A binder to this site on CysL, an HTH-type transcriptional regulator from Actinomycetes, faced a mixed chemical problem: helices and loops presented hydrophobic side chains among histidines, charges and exposed backbone. Covering the greasy parts risked burying polar groups without partners.

Target sequence: MTELMKAPRFSLRQLSYFVAIAETGTISAAAERLHISQPAVSLALNDLERALKVQLCVRRKSHGITLTPTGNQVLRRARQLLRQAEDLEGEASAGEGPLTGVLSVGCFVTMAPTVLPPLLQGFSALHPGLTVDFTEDTQDVLQRRLLSGELDLAVIYDMDVLPEMARAELFSVRPHILLAADHPLADRPAVSLHDVAEEPMVLLDAPPSSHHSLGLCHRFGMVPRVSYRPGTYEVARALVGRGLGYSILVQRPANDRTYEGFRVAVKEIAEPVDAEAVLLAWPRAVRLNRRAEEFLRFCRGAARSDGVMSPTAEA

Starting 65-residue minibinder: SVIEIGKELVEIAKEIVRELYGEEKAKEVEERGKKYIEKAKKWGVTDLNDVVENIYEMVKVVVEN

Co-folded model of the target and the binder:
């Protein structure tokens, strides 16, 4: 091909100002965040809209700026481009010295308390010049943020993982039945799903957890009596600890007390359930930068070491 | 009622499964669906989301096996 690659009519600076407007919601807040004048921010937005020949923003009366549909599409691509530019600068300089810059890591909210702190502690000690920025959310939101470039990596279960994701298995954890410590079955090493089928179920609803738990029950011919649907892991444990029902959970905290101080009992499921893989995930189309590659290597090393991520995790 | 909606969902699912996966799978959906509906009545289920999710996961198990 004899055609030269042309420079775009817009600049990365214009994109960065547009992203700041979108994230802060007003020209004045964006200008403050960027440490420049409001006219400079407004001019850059106007120049970007002119270069793209589209309207990206709509001024809402006393509510500031909202994005047009095209503005939202451009925002997603602008974030990706700015991230790639940052990666280029980081790779050019980081290859000659210690890791610096920002690594953005997501973690599924139900496993974050047991998995994320040991990883942050260990990795930050090895790379003190690196800022590790982290987010906790449901797996659907984490995967969307991976695709948009807001996150470099995420720690998630192998559940409802999009085909666009590359993955590396770190370890696995078996699901369990959680009971109040005074439950008649609490002293048993294992409990059948059918033993609790008539009891109220506390169904954790942090996507995709409810699908996994219900699917497990139905796979073994058990119809659960769903009585509560908490959105957070510890609320599920608290409801169980107060004797309001049982739950099916995956992560295994070391502490057998709820925040309120009620004791709970972790019971193995008598049926032959599969262990759930914990993955490090990133977009297949994106080459990991040096920071992300080092984090992956660290996580794999940590997964092979007992007690780093979870005392009861299977590696 | 939520139970009547659940009965309709099981019937729709049975017919779809019959067309895509055959009579044996459709019969299994019918049997498991009746069991779920009986339990839902017994327990007085009023949350449509619970009904929809349970029927969906039940059908998924039948067609994946």
């Amino acid at each position: 091909m004899t055609e030269l690659m042309k420079a775009p009519r817009f600049s990365l600076r214009q994109l960065s100002y547009f992203v700041a407007i979108a994230e802060t919601g007003t020209i004045s807040a964006a200008a403050e965040r960027l440490h420049i004048s409001q006219p400079a921010v407004s001019l850059a937005l106007n120049d970007l809209e002119r270069a793209l020949k589209v309207q990206l923003c709509v001024r809402r009366k006393s509510h500031g700026i909202t994005l047009t549909p095209t503005g939202n599409q451009v925002l997603r691509r602008a974030r990706q481009l700015l991230r790639q530019a940052e990666d280029l600068e980081g790779e050019a300089s980081a290859g000659e010295g210690p890791l610096t810059g920002v690594l953005s890591v997501g973690c599924f909210v139900t496993m974050a308390p047991t998995v994320l702190p040991p990883l942050l502690q260990g990795f930050s000690a090895l790379h003190p010049g690196l800022t590790v920025d982290f987010t906790e959310d449901t797996q659907d939101v984490l995967q969307r943020r991976l695709l948009s470039g807001e996150l470099d990596l995420a720690v998630i279960y192998d559940m409802d993982v999009l085909p666009e994701m590359a993955r590396a298995e770190l370890f696995s954890v078996r699901p369990h039945i959680l009971l109040a410590a005074d439950h008649p079955l609490a002293d048993r090493p294992a409990v059948s799903l059918h033993d609790v089928a008539e009891e109220p179920m506390v169904l954790l609803d942090a996507p995709p957890s409810s699908h996994h738990s219900l699917g497990l029950c139905h796979r073994f011919g058990m119809v659960p009596r769903v009585s509560y649907r908490p959105g957070t892991y510890e609320v599920a444990r608290a409801l169980v600890g107060r004797g309001l029902g049982y739950s099916i959970l995956v992560q295994r905290p070391a502490n057998d007390r709820t925040y309120e101080g009620f004791r709970v009992a972790v019971k193995e499921i008598a049926e032959p359930v599969d262990a759930e893989a914990v993955l490090l995930a990133w977009p297949r189309a994106v080459r990991l930068n040096r920071r992300a590659e080092e984090f992956l290597r660290f996580c794999r090393g940590a997964a092979r070491s007992d007690g780093v991520m979870s005392p009861t995790a299977e590696a | 009622s939520v139970i009547e909606i659940g009965k309709e969902l099981v019937e729709i699912a049975k017919e779809i499964v019959r067309e895509l996966y055959g009579e044996e799978k459709a019969k299994e959906v019918e049997e498991r669906g009746k069991k779920y509906i009986e339990k839902a009545k017994k327990w007085g289920v009023t949350d449509l989301n619970d009904v929809v999710e349970n029927i969906y996961e039940m059908v998924k198990v039948v067609v994946e096996n």

All structures and binding outcomes here were predictions, with no affinity measurements behind them.

At the start, binder helix 2 lay along the target loops carrying E198 and G221 to R225. Helix 3 met the target helix bearing H211, L214 and H218.

In the first trial, M to F at position 58, the binder's predicted association with the target deteriorated sharply. M58, on helix 3, had packed against target H218, but the variant could not be placed reliably, leaving no contacts to compare. A rigid ring may have fitted poorly where a flexible chain had sat. The starting design remained the current lead.

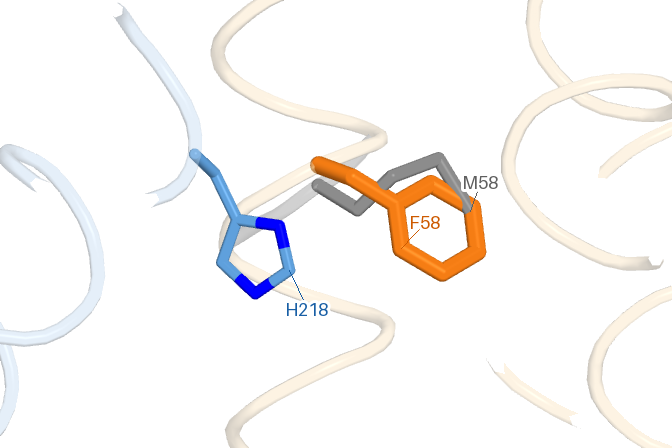
M to F at position 58 beside target H218, with the variant overlaid on the earlier pose (old side chain gray, new orange, target residues blue). Each close-up shows one of several predicted models, with close polar atoms joined by dashes; the text counts only contacts that most of the models share.

The variant with E to I at position 57 was predicted to bind more tightly than the current lead, and replaced it. On helix 3, E57 had lain against target H211, L214 and G215 without a salt bridge. I57 kept H211 and L214 and reached H218 instead of G215. A hydrocarbon probably suited this patch better than a carboxylate, which is costly to strip of water.

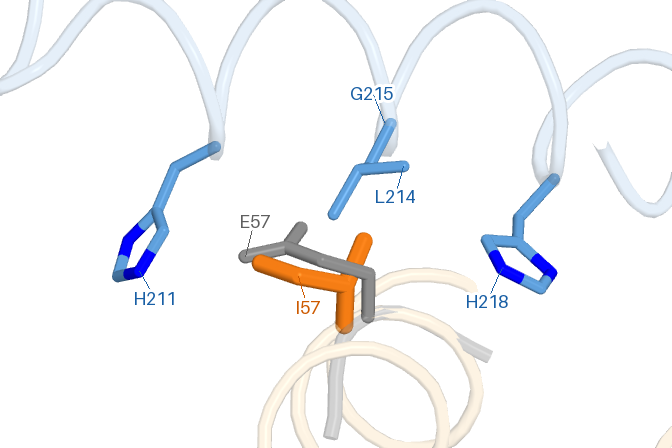
E to I at position 57, with target H211, L214, G215 and H218.

The next trial combined N to Q at position 54 with M to F at position 58; computed affinity increased, and both were carried forward. Q54, also on helix 3, preserved the asparagine's hydrogen bond to target H218. One methylene longer, it additionally packed against target P224 and hydrogen-bonded to its backbone. F58 rested on H218 as methionine had, and binder W43 gained a hydrogen bond to target E198. Neither change could be credited alone, although phenylalanine was evidently tolerated in this new setting.

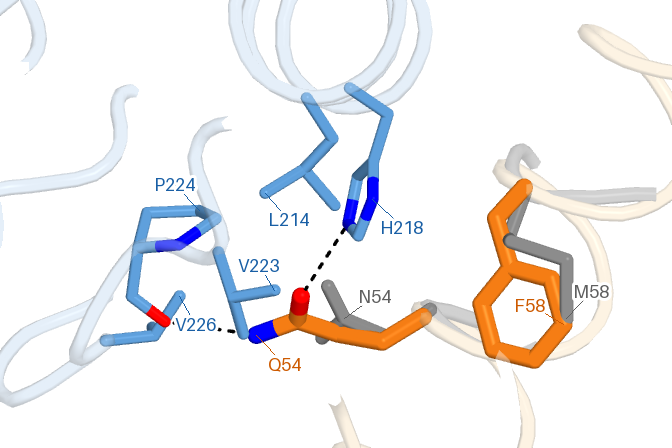
N to Q at position 54 and M to F at position 58, with target L214, H218, V223, P224 and V226.

With K to E at position 41 included, the binder was expected to outbind the current lead, so this change stayed too. Neither residue at this helix 2 position touched the target steadily. Elsewhere, binder W43, D50 and Q54 gained packing against target E198, V226 and L214 respectively, while D50 lost its salt bridge to target R229. The charge reversal may have acted indirectly, but the contacts did not show how.

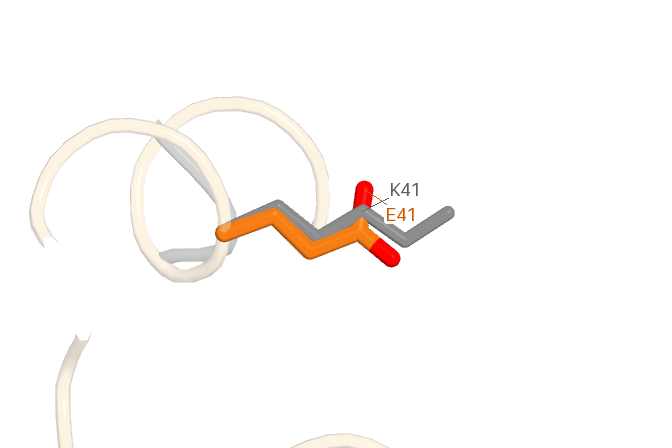
K to E at position 41, with no target residue near enough to draw.

With W to Y at position 43, on helix 2, the modelled association seemed to weaken, and tryptophan was retained. Both rings packed against target E198, V223, P224 and R225. Tyrosine exchanged the hydrogen bond to E198 for bonds to the backbone of target A197 and V223, and binder D50 lost touch with V226. The broader indole, with its NH donor, probably matched these loops better.

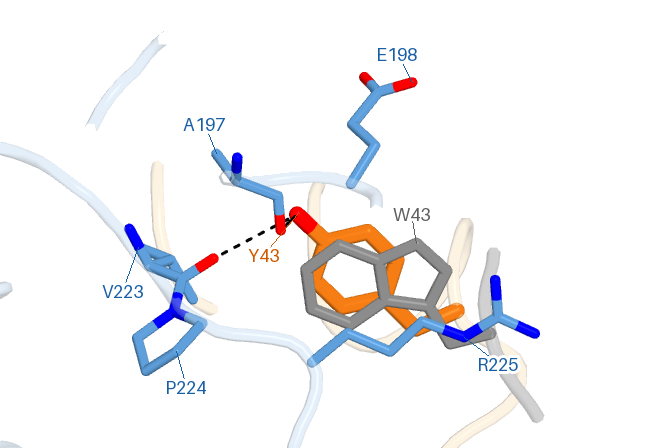
W to Y at position 43, with target A197, E198, V223, P224 and R225.

The variant carrying I to Y at position 57 was predicted to bind less tightly than the current lead and was set aside. Y57 kept the isoleucine's contacts and added target G215, but binder E53 lost its hydrogen bonds to target S210 and H211. The bulky ring may have disturbed its neighbour, illustrating how a local gain can carry a cost nearby.

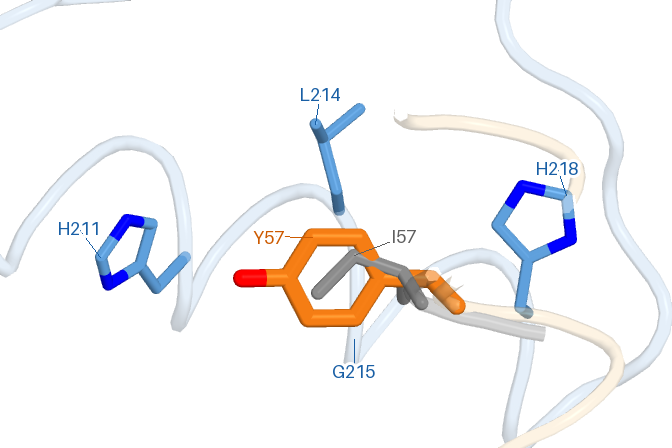
I to Y at position 57, with target H211, L214, G215 and H218.

For K to R at position 39, on helix 2, computed affinity roughly matched the current lead, which kept its lysine. Both residues formed a salt bridge with target E198 and packed against V223. Arginine also hydrogen-bonded to the backbone of target A197 and V223, to no clear advantage. The shared positive charge seemed to matter more.

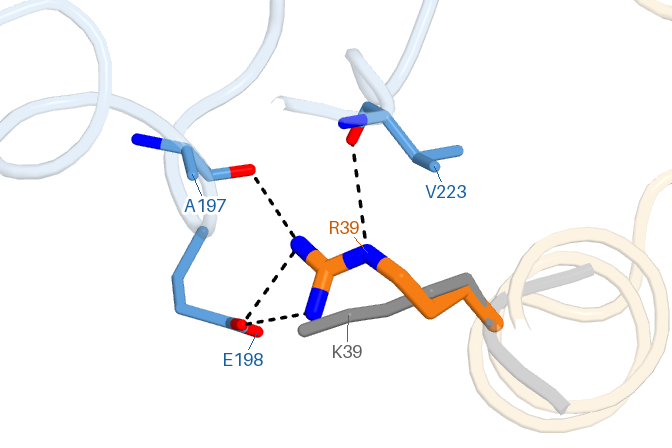
K to R at position 39, with target A197, E198 and V223.

Carrying R to M at position 32 and D to E at position 47, the binder was expected to underperform the current lead by far. R32, on helix 2, had donated a hydrogen bond to the backbone of target H218; methionine could only pack against that residue. D47, in a loop, had just grazed target R229, and E47 made no lasting contact. Binder I57 also lost H218. The missing hydrogen bond was a plausible cause, but the changes were not separated, and both were dropped.

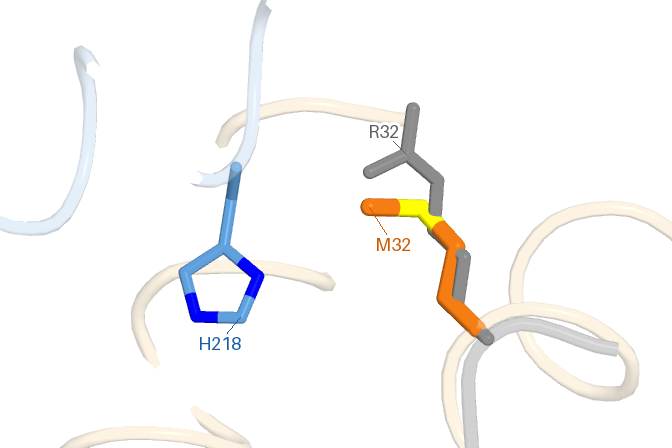
R to M at position 32, with target H218.

With K to M at position 35 and Q to L at position 54, the predicted association deteriorated greatly, and neither was kept. On helix 2, M35 still packed against target V223 but lacked the lysine's hydrogen bond to the G221 backbone. L54 held on to target L214 while giving up H218 and P224. Both changes removed hydrogen-bonding groups, so either might have contributed.

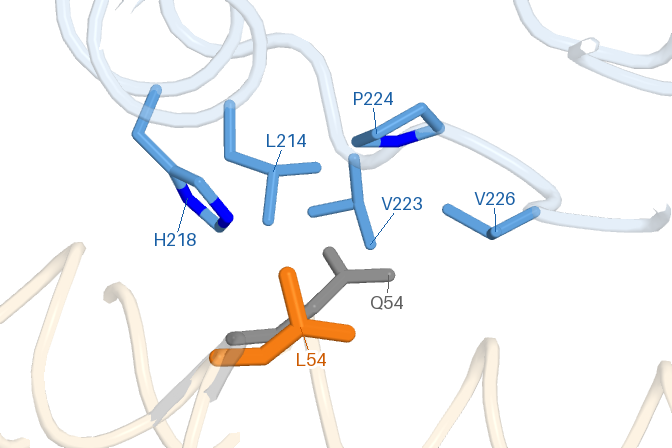
Q to L at position 54, with target L214, H218, V223, P224 and V226.

The variant with only Q to M at position 54 was predicted to bind far less tightly than the current lead. Methionine packed against target L214 and H218, but both of glutamine's hydrogen bonds vanished, along with the P224 packing. Binder W43 also lost target E198. Similar length apparently could not substitute for an amide, and Q54 stayed.

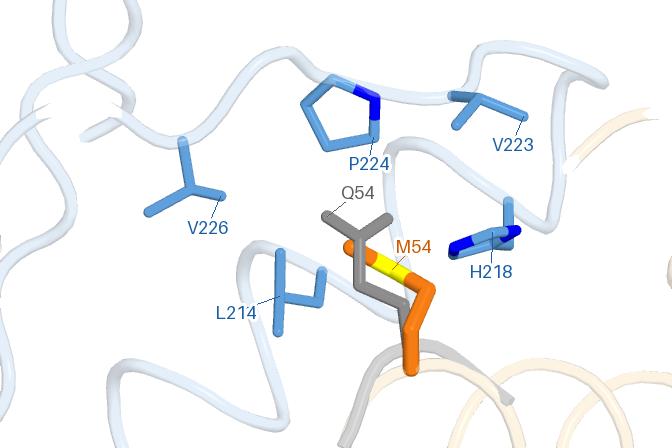
Q to M at position 54, with target L214, H218, V223, P224 and V226.

For R to Y at position 32 together with F to L at position 58, computed affinity fell steeply, and the pair was discarded. Y32 made no stable target contact, forfeiting the bond to the H218 backbone, whereas L58 still packed against H218. This again suggested a role for arginine, though the smaller side chain at 58 could also have been responsible.

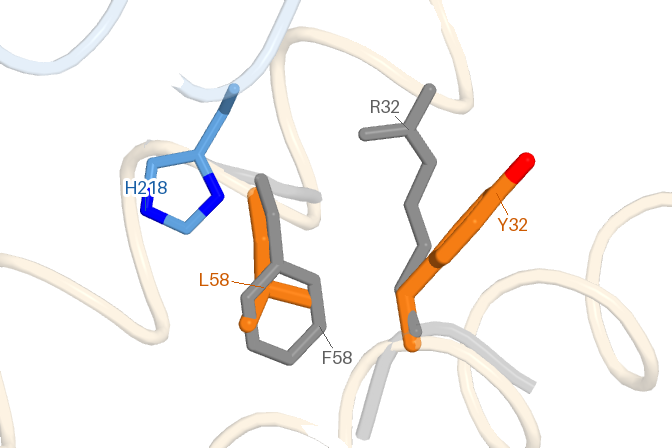
R to Y at position 32 and F to L at position 58, with target H218.

With K to Y at position 39 in place, the binder was expected to fall far behind the current lead, which stood. Tyrosine still packed against target V223 but could not form the E198 salt bridge. Neighbouring binder W43 lost its hydrogen bond to E198 and its packing against V223 and P224. Since arginine had been tolerated, lost charge was a likely cause, perhaps compounded by crowding.

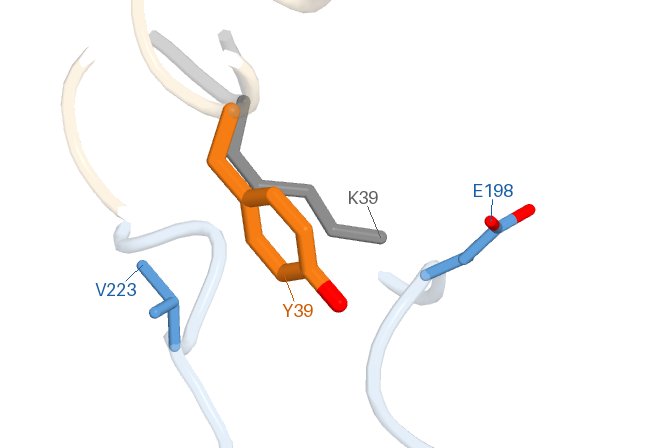
K to Y at position 39, with target E198 and V223.

With Q to H at position 54, the modelled association seemed to worsen greatly, and glutamine again remained. H54 still hydrogen-bonded to target H218 and packed against P224, but lost L214 and the bond to the P224 backbone. Polarity alone thus appeared insufficient; glutamine's reach and flexibility probably let it link the target's helix and loop.

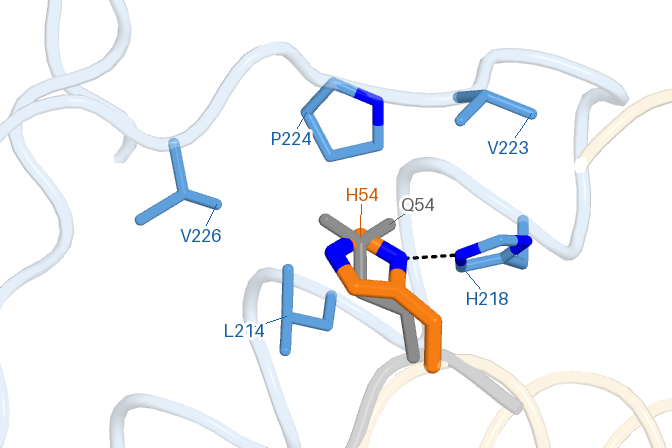
Q to H at position 54, with target L214, H218, V223, P224 and V226.

The variant with I to T at position 57 was predicted to bind much less tightly than the current lead and was not adopted. Threonine touched target L214 and H218 but no longer H211, and binder Q54 lost L214. Though branched like isoleucine, it was probably too small and polar to cover this patch.

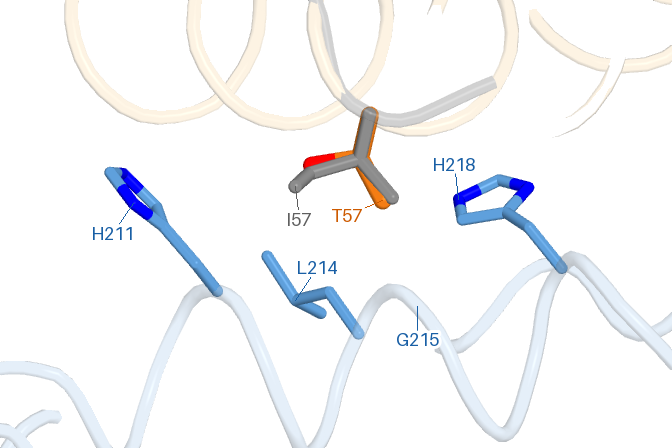
I to T at position 57, with target H211, L214, G215 and H218.

The best design overall carried K to E at position 41, N to Q at 54, E to I at 57 and M to F at 58. It was predicted to bind far better than the start, with a confidently modelled interface.

Final sequence: SVIEIGKELVEIAKEIVRELYGEEKAKEVEERGKKYIEKAEKWGVTDLNDVVEQIYIFVKVVVEN

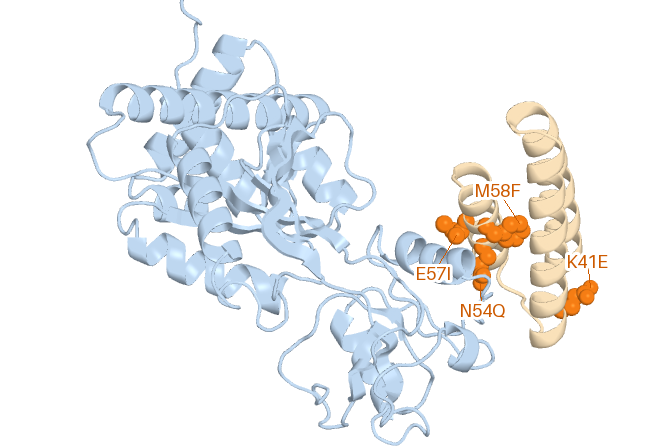
The whole final complex, with the target pale blue, the binder pale orange and side chains differing from the start as orange spheres.

Against this target, the predictions favored a medium-sized hydrophobe at binder position 57, covering target H211, L214 and H218, and glutamine at 54, bridging H218 and the P224 backbone. Facing target E198 and V223, they favored lysine or arginine at 39 and tryptophan at 43. Glutamate at 41 helped without direct contact. Support for the backbone-binding donors R32 and K35 came only from paired changes, and F58 was favored only alongside Q54 and I57. The substitutions to avoid were those that removed the amide at 54 or the charge at 39, shrank the ring at 43, or made 57 bulky, charged, or small and polar.